Designing a nanobody against a DUF4124 protein from Xanthomonadales

The target is a DUF4124 domain-containing protein from the bacterial order Xanthomonadales, and its sequence may represent just one domain. The site is a largely helical surface that mixes hydrophobic and charged side chains. The binder is a nanobody, a single antibody domain with three binding loops, CDR1 to CDR3, numbered here sequentially along its chain. All structures and effects on binding are computed, from a structure prediction model's assessment of the interface, rather than measured.

Target sequence: MQTLFAIALALNVSLPGATYKCRDAQGNWTAQACISAAPLPESDYIRQQRLRQAVYKQRRDVRDRLSMYCFRQDTRGSLYDCVDQQMLAYDIINQLAKQLGPISPNSAKLAGCMAENLDARSQATDYRRTMECYFLR

Starting nanobody: QVQLVESGGGLVRTGGSLRLSCAASGSTSGLAIWKWYRQAPGLQREWIATIDSDEEPEYASSVEGRFTGSRENEETVYLYLNNLEPEDTAVYYCEVFIPRSFRLYWGQGTQVTVSS

Structure prediction before any mutation:
């Protein structure tokens, strides 16, 4: 019995996912009590890391769509310059959207400019043309 | 790493036809976009065709109606050259872009020579 208890504690530490160590009524560590308990609240550190990873994934997915958009229309070997310029414009548009907030005449204008410049083939927004639409019109 | 190999070039008379192939060694991830270019001696490389997996190919005006691009599978594309003229004499290259690796790849080219 003591050997099985020690093995269960060791195996519980090695299990995948959110495994919690809990104390029973005698103060001993047990995996079985943790299995029935509600998960602990997500820490601020874990929340910040998940958010940071989601932002990186979103930015990479945008770059991938823009790279296909840029490559499809490229006839002169300007792919990487096109992508760099689009990603700069994307970063500017994101910062602008944060400053405008969700409900204003200017946020409605920005949304309209983005919709006007969506390429159906690549599902990429042309952020350079979006900037021109918003700032110069 | 992807390597492209063009083939199917050769000597042909005016009005003749050829089929060029471009085969990739290695994974293209299925979302690659393929292009054909050509370069005649002393001239700049000229875009000829763009081949997308789900869309109709696009062509330069100089070859539209005579050349047809197609995708056989994820690793092979063709370019059908019809009604060839001496001005079509060039080295023909394929190019592929793979978004996940953010890499362009070029083949070594295949020579097409059209005699009058």
């Amino acid at each position: 019995m003591q050997t099985l208890f020690a093995i269960a504690l060791a195996l519980n530490v090695s299990l995948p996912g959110a495994t919690y160590k809990c104390r029973d009524a005698q103060g001993n560590w047990t995996a079985q009590a943790c299995i029935s308990a509600a998960p602990l609240p997500e820490s601020d550190y874990i929340r910040q890391q998940r958010l940071r990873q989601a932002v990186y994934k979103q930015r990479r997915d945008v770059r991938d769509r823009l790279s296909m958009y840029c490559f499809r229309q490229d006839t002169r070997g300007s792919l990487y310059d096109c992508v760099d310029q689009q990603m700069l414009a994307y970063d500017i548009i994101n910062q602008l959207a944060k400053q405008l907030g969700p409900i204003s005449p200017n946020s409605a204008k920005l949304a309209g400019c983005m919709a006007e410049n969506l390429d159906a083939r690549s599902q990429a927004t042309d952020y350079r043309r979006t900037m021109e639409c918003y700032f110069l019109r | 790493q992807v390597q492209l190999v063009e083939s199917g070039g050769g000597l042909v008379r005016t009005g003749g036809s050829l089929r060029l192939s471009c085969a990739a060694s290695g994974s293209t991830s299925g979302l690659a976009i393929w292009k054909w270019y050509r370069q005649a001696p002393g001239l700049q490389r000229e875009w000829i065709a763009t081949i997308d997996s789900d869309e109709e190919p696009e062509y330069a005006s100089s070859v539209e109606g005579r050349f047809t691009g197609s995708r056989e599978n994820e690793e092979t594309v063709y370019l059908y050259l019809n009604n060839l003229e001496p001005e079509d004499t060039a080295v023909y290259y394929c190019e592929v872009f793979i978004p996940r690796s953010f890499r362009l790849y070029w083949g070594q080219g295949t020579q097409v020579t059209v005699s009058s």

In the starting model, CDR1 lies against the target's Met68, Phe71 and Arg72, CDR2 forms salt bridges with its Arg72 and Arg121, and CDR3 reaches from its Arg60 and Asp64 across to Leu79 and Tyr80. This nanobody is the first lead. Each design mutates the current lead and is compared with it.

The first design combines Ile33Thr in CDR1 with Phe102Ile in CDR3. Ile33 rests against the target's Met68, Phe71 and Arg72, while Phe102 contacts its Arg63, Ser67, Tyr80 and Val83 and makes a backbone hydrogen bond with Tyr80. The design is predicted to bind worse and is set aside. It cannot be placed reliably on the target, so its contacts are unknown. A small, polar threonine may cover the hydrophobic patch poorly, but either mutation could be responsible.

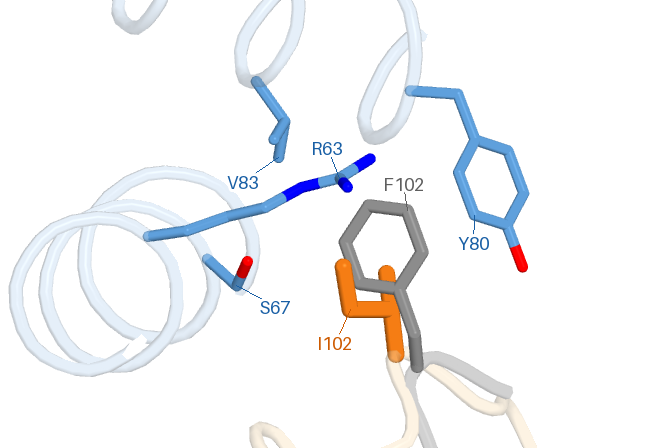
Phe102Ile near the target's Arg63, Ser67, Tyr80 and Val83, with the old side chain gray, the new one orange and target residues blue. Each close-up shows one of several predicted models, with close polar atoms joined by dashes; some don't hold up in repeat predictions, and the text doesn't count them.

Pro99Val changes a CDR3 residue that touches the target's Asp64 and Met68. Predicted binding is better, and this design becomes the current lead. Valine keeps both contacts, while the binder's Leu31 now reaches the target's Met68 and the binder's Arg100 lies against the target's Arg60. Replacing proline's rigid ring with a compact hydrophobic side chain may let the loops settle more closely.

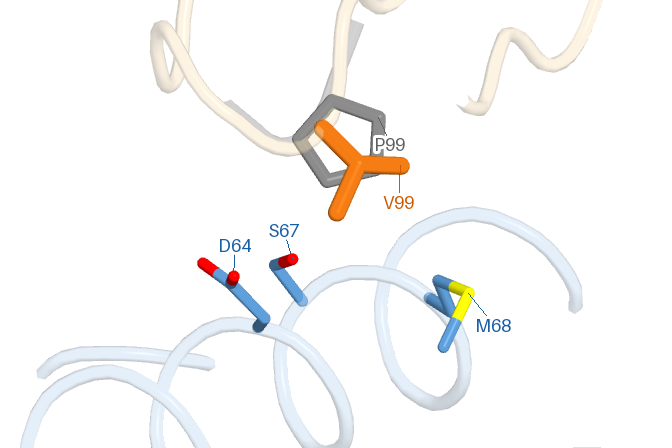
Pro99Val beside the target's Asp64, Ser67 and Met68.

Next come Glu55Val and Phe102Leu. Glu55, in CDR2, forms a salt bridge with the target's Arg121, and Phe102 spans the target surface from Arg63 to Val83. The pair is predicted to bind better, and both mutations are carried forward. Val55 trades the salt bridge for nonpolar contact with Arg121. Leu102 keeps Arg63 and the hydrogen bond with Tyr80 but gives up its other contacts, and the binder's Leu104 loses its own backbone hydrogen bond with Tyr80. These contacts do not explain the gain, and neither mutation can be credited alone.

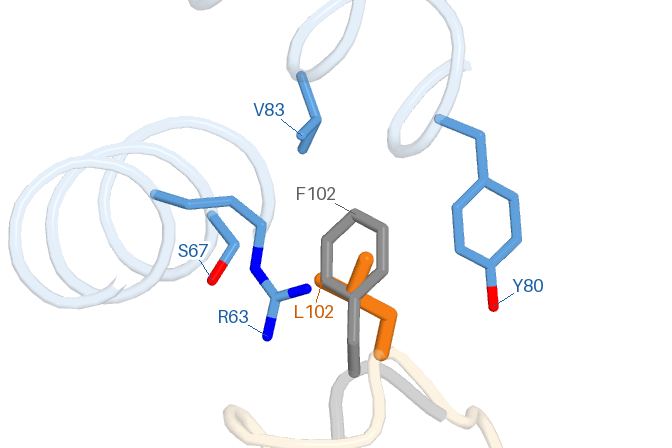
Phe102Leu with the target's Arg63, Ser67, Tyr80 and Val83.

Val99Ile and Leu104Ile both put isoleucine into CDR3. Val99 touches the target's Asp64 and Met68, and Leu104 sits against its Phe71, Leu79 and Tyr80. Binding is predicted to be far worse, so the current lead stands. Ile99 keeps its partners, but Ile104 loses Tyr80. The binder's Leu31 and Ile33 also lose the target's Met68 and Arg72, respectively, although the binder's Gln44 gains a hydrogen bond to the target's Arg76. Extra bulk at 99, or branching nearer the backbone at 104, may shift how the nanobody sits.

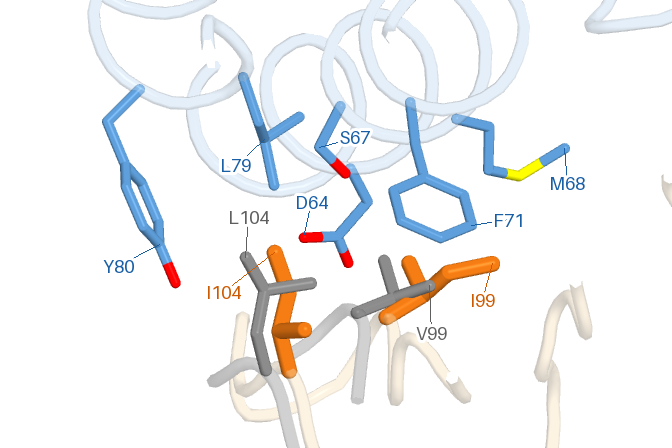
Val99Ile and Leu104Ile with the target's Asp64, Met68, Phe71, Leu79 and Tyr80.

Another design pairs Asp54Ser with Leu104Tyr. Asp54, in CDR2, only grazes the target's Arg72, whereas Leu104 meets its Phe71, Leu79 and Tyr80. This design is predicted to bind much worse and is dropped. No dependable arrangement of the complex emerges. Tyrosine may be too large for the space leucine occupies, though losing a negative charge near Arg72 could also contribute.

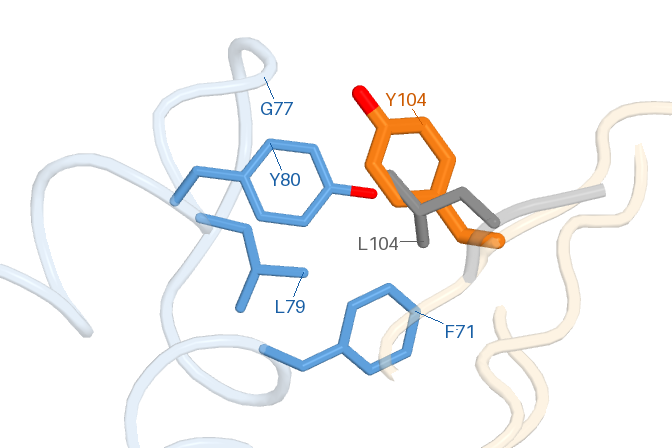
Leu104Tyr among the target's Phe71, Gly77, Leu79 and Tyr80.

In CDR1, Leu31Lys and Ile33Leu are made together. Leu31 touches the target's Met68, and Ile33 touches its Met68, Phe71 and Arg72. The result is predicted to bind better and takes over as the current lead. Lys31 still contacts Met68, plausibly through the hydrocarbon part of its side chain, and Leu33 keeps Met68 and Phe71 while releasing Arg72. Leucine's shape may suit this patch, or lysine may suit a partly exposed position. The contacts alone do not account for the improvement.

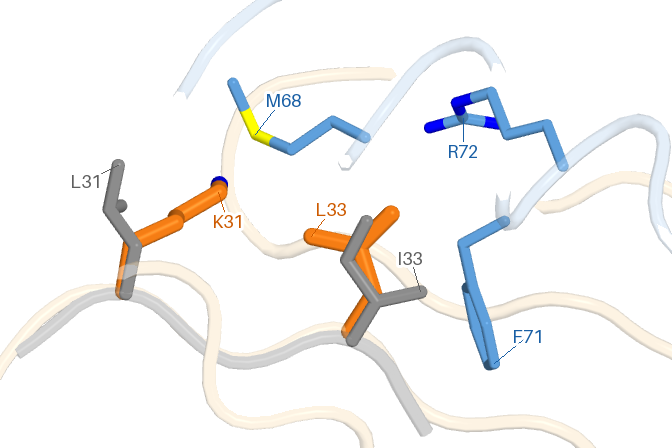
Leu31Lys and Ile33Leu facing the target's Met68, Phe71 and Arg72.

Val99Thr replaces one methyl group with a hydroxyl in the residue lying against the target's Asp64 and Met68. The nanobody is predicted to bind far worse, and valine stays. Thr99 retains only Met68, and the binder's neighboring Arg100 no longer lies snugly against the target's Arg60 and Asp64. Threonine and valine are almost the same size, so polarity is the likely cause: a hydroxyl is costly to shield from water unless it finds a hydrogen bond partner.

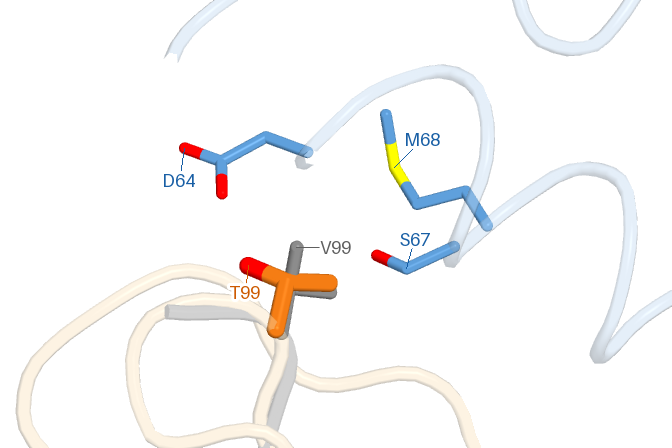
Val99Thr beside the target's Asp64, Ser67 and Met68.

Glu56Asp shortens a CDR2 residue that makes a backbone hydrogen bond with the target's Arg121. Predicted binding is about the same, and the current lead is kept. Asp56 makes the same bond and has the same charge, which suggests that side chain length matters little here.

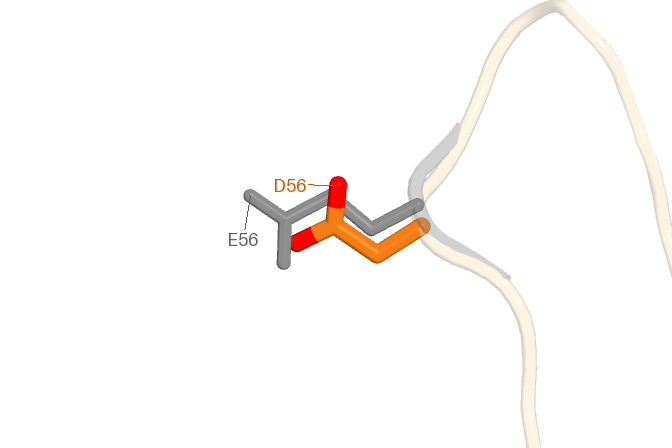
Close-up of Glu56Asp, with no target residue near enough to be drawn.

The following design carries Thr50Leu in CDR2 and Arg103Lys in CDR3. The old residues only brush the target, Thr50 at Arg72 and Arg103 at Tyr80. It is predicted to bind about as well as the current lead, and neither mutation is adopted. Leu50 now lies against the target's Phe71 and Arg72, while Lys103 remains marginal. Additional contact need not bring a predicted gain.

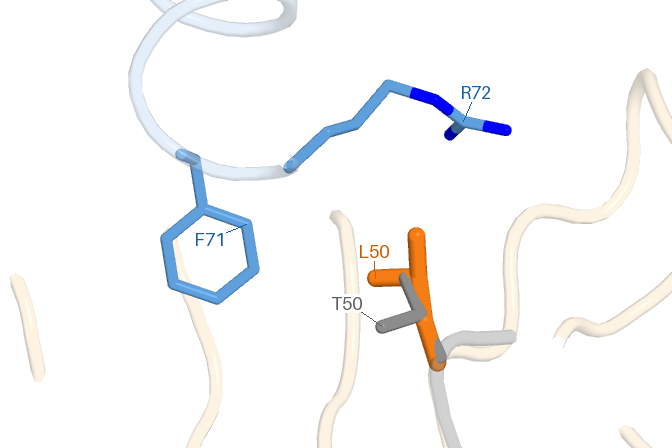
Thr50Leu next to the target's Phe71 and Arg72.

Ala32Lys is then combined with Glu56Asp. Ala32, in CDR1, has no lasting contact with the target, and Glu56 has its backbone hydrogen bond with the target's Arg121. Predicted binding is essentially unchanged, as is the lead. Lys32 finds no steady partner and Asp56 preserves the bond, so the interface probably senses little of either change.

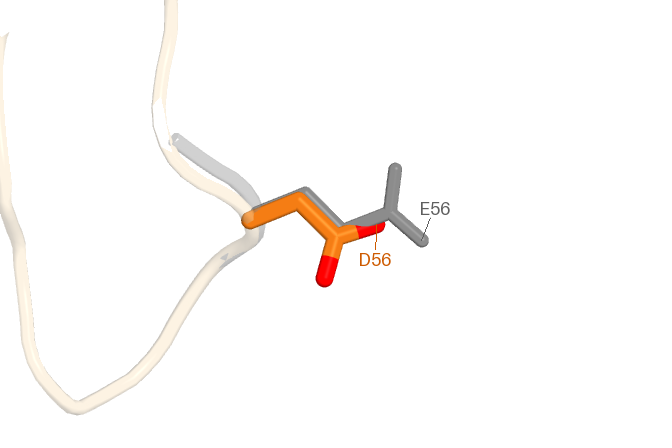
Glu56Asp in close-up, with no target residue within drawing range.

Phe97Asn and Arg103Met both alter CDR3. Phe97 lies against the target's Ser67, Phe71 and Leu79, while Arg103 skims its Tyr80. The design is predicted to bind far worse and is discarded. Asn97 forms a hydrogen bond with Ser67 and still touches Phe71, but loses Leu79. Met103 stays peripheral, and the binder's Leu102 picks up the target's Ser67 and Val83. Losing the aromatic ring is the likelier cause, since one hydrogen bond may not repay so much hydrophobic contact, but Arg103Met cannot be excluded.

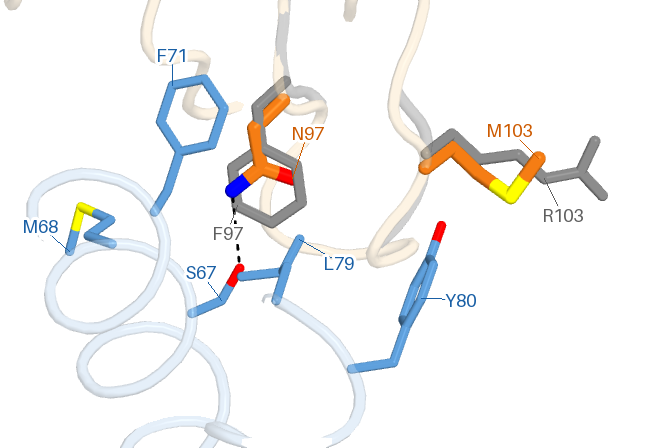
Phe97Asn and Arg103Met with the target's Ser67, Phe71, Leu79 and Tyr80.

Phe97Val is tried with Arg100Ala. Phe97 covers the target's Ser67, Phe71 and Leu79. Arg100 forms a salt bridge with the target's Asp64 and a backbone hydrogen bond with its Arg63, despite lying near the positive charges of Arg60 and Arg63. Much worse binding is predicted, and the current lead remains. Val97 reaches only Phe71, and Ala100 scarcely meets Asp64. The binder's Glu56 loses its bond with the target's Arg121, while the binder's Leu102 gains the target's Ser67, Leu79 and Tyr80. Both smaller side chains probably leave gaps, and their effects cannot be separated.

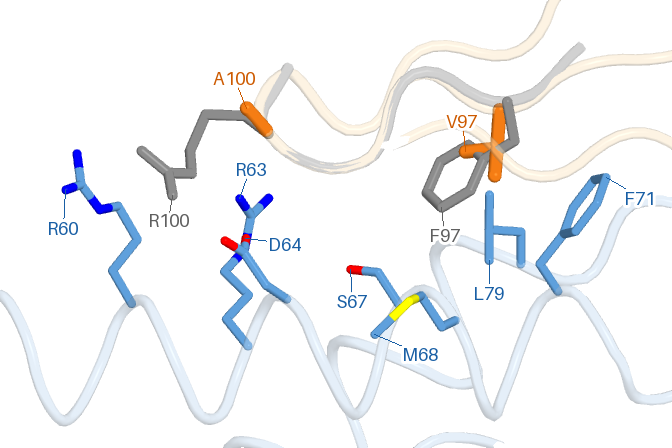
Phe97Val and Arg100Ala with the target's Arg60, Arg63, Asp64, Ser67, Phe71 and Leu79.

Phe97Pro changes only the residue covering the target's Ser67, Phe71 and Leu79. This design is predicted to bind far worse and is not kept. The model finds no convincing placement for it. Proline may distort the backbone, but all three replacements at 97 remove a large aromatic side chain, which points to the ring itself as important.

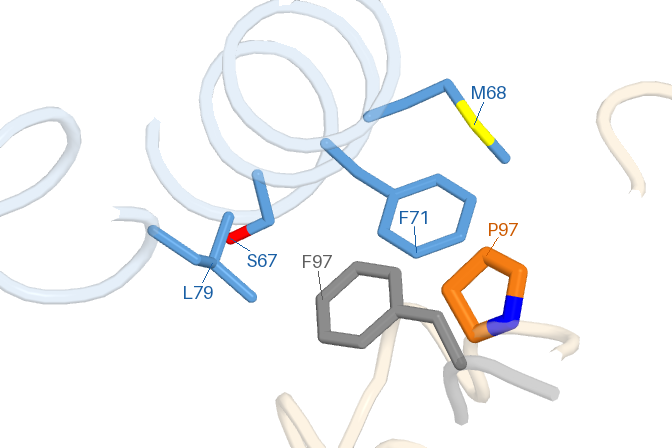
Phe97Pro near the target's Ser67, Met68, Phe71 and Leu79.

Ala32Lys is now made alone, at a CDR1 position with no steady target partner. Predicted binding hardly moves, and alanine is retained. Lysine also makes no lasting contact, consistent with a side chain that points away from the interface.

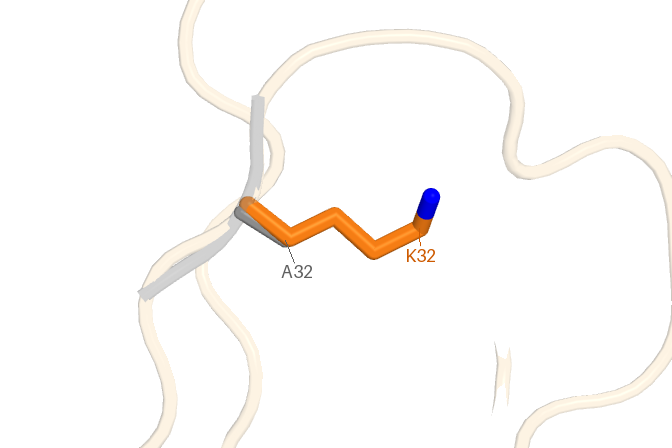
Close-up of Ala32Lys, with no target residue close enough to appear.

Leu33Met changes the CDR1 residue resting on the target's Met68 and Phe71. The design is predicted to bind about equally well, so leucine stays. Met33 keeps both partners and adds the target's Arg72, and the binder's Gln44 gains a hydrogen bond to the target's Arg76. The patch appears to accept either hydrophobic side chain.

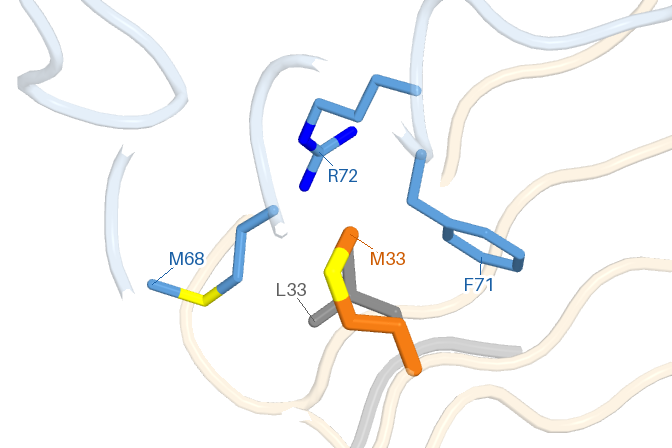
Leu33Met against the target's Met68, Phe71 and Arg72.

The best design overall carries Leu31Lys, Ile33Leu, Glu55Val, Pro99Val and Phe102Leu. It is predicted to bind far better than the starting nanobody, and its interface is modelled with confidence.

Best design: QVQLVESGGGLVRTGGSLRLSCAASGSTSGKALWKWYRQAPGLQREWIATIDSDVEPEYASSVEGRFTGSRENEETVYLYLNNLEPEDTAVYYCEVFIVRSLRLYWGQGTQVTVSS

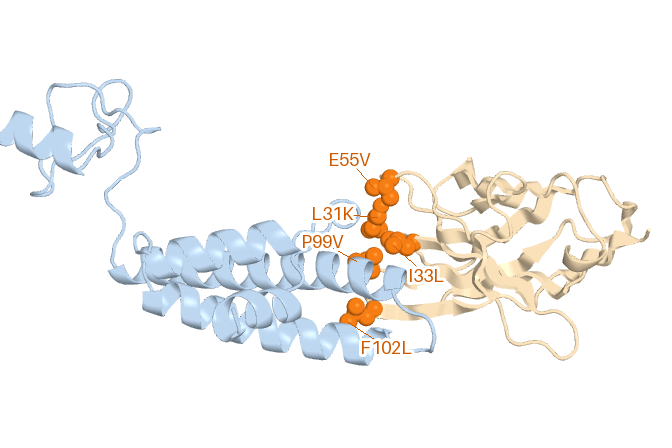
The whole final complex, with the target pale blue, the binder pale orange and the side chains that differ from the start as orange spheres.

The predictions favor a binder that covers the target's Met68, Phe71, Leu79 and Tyr80 with closely fitted hydrophobic side chains. The clearest preferences are for phenylalanine at binder position 97 and a compact, nonpolar valine at 99. Leucine or methionine suits 33, and leucine is favored at 104, although its replacements were only tested alongside other mutations. Lys31, Val55 and Leu102 each arrived as part of a favorable pair.

Around this core, the best model keeps salt bridges from the binder's Asp52 and Glu58 to the target's Arg72, from Glu58 to the target's Arg121, and from the binder's Arg100 to the target's Asp64. The binder's Lys35 forms hydrogen bonds with the target backbone at Phe71 and Asp74. None of these binder residues was mutated alone. Positions 32, 50 and 56 tolerate the changes tried, as does lysine at 103, without predicted benefit. The predictions argue against removing the ring at 97, placing a polar group or proline at 99, or reshaping 104, and against assuming that more contacts make a better design.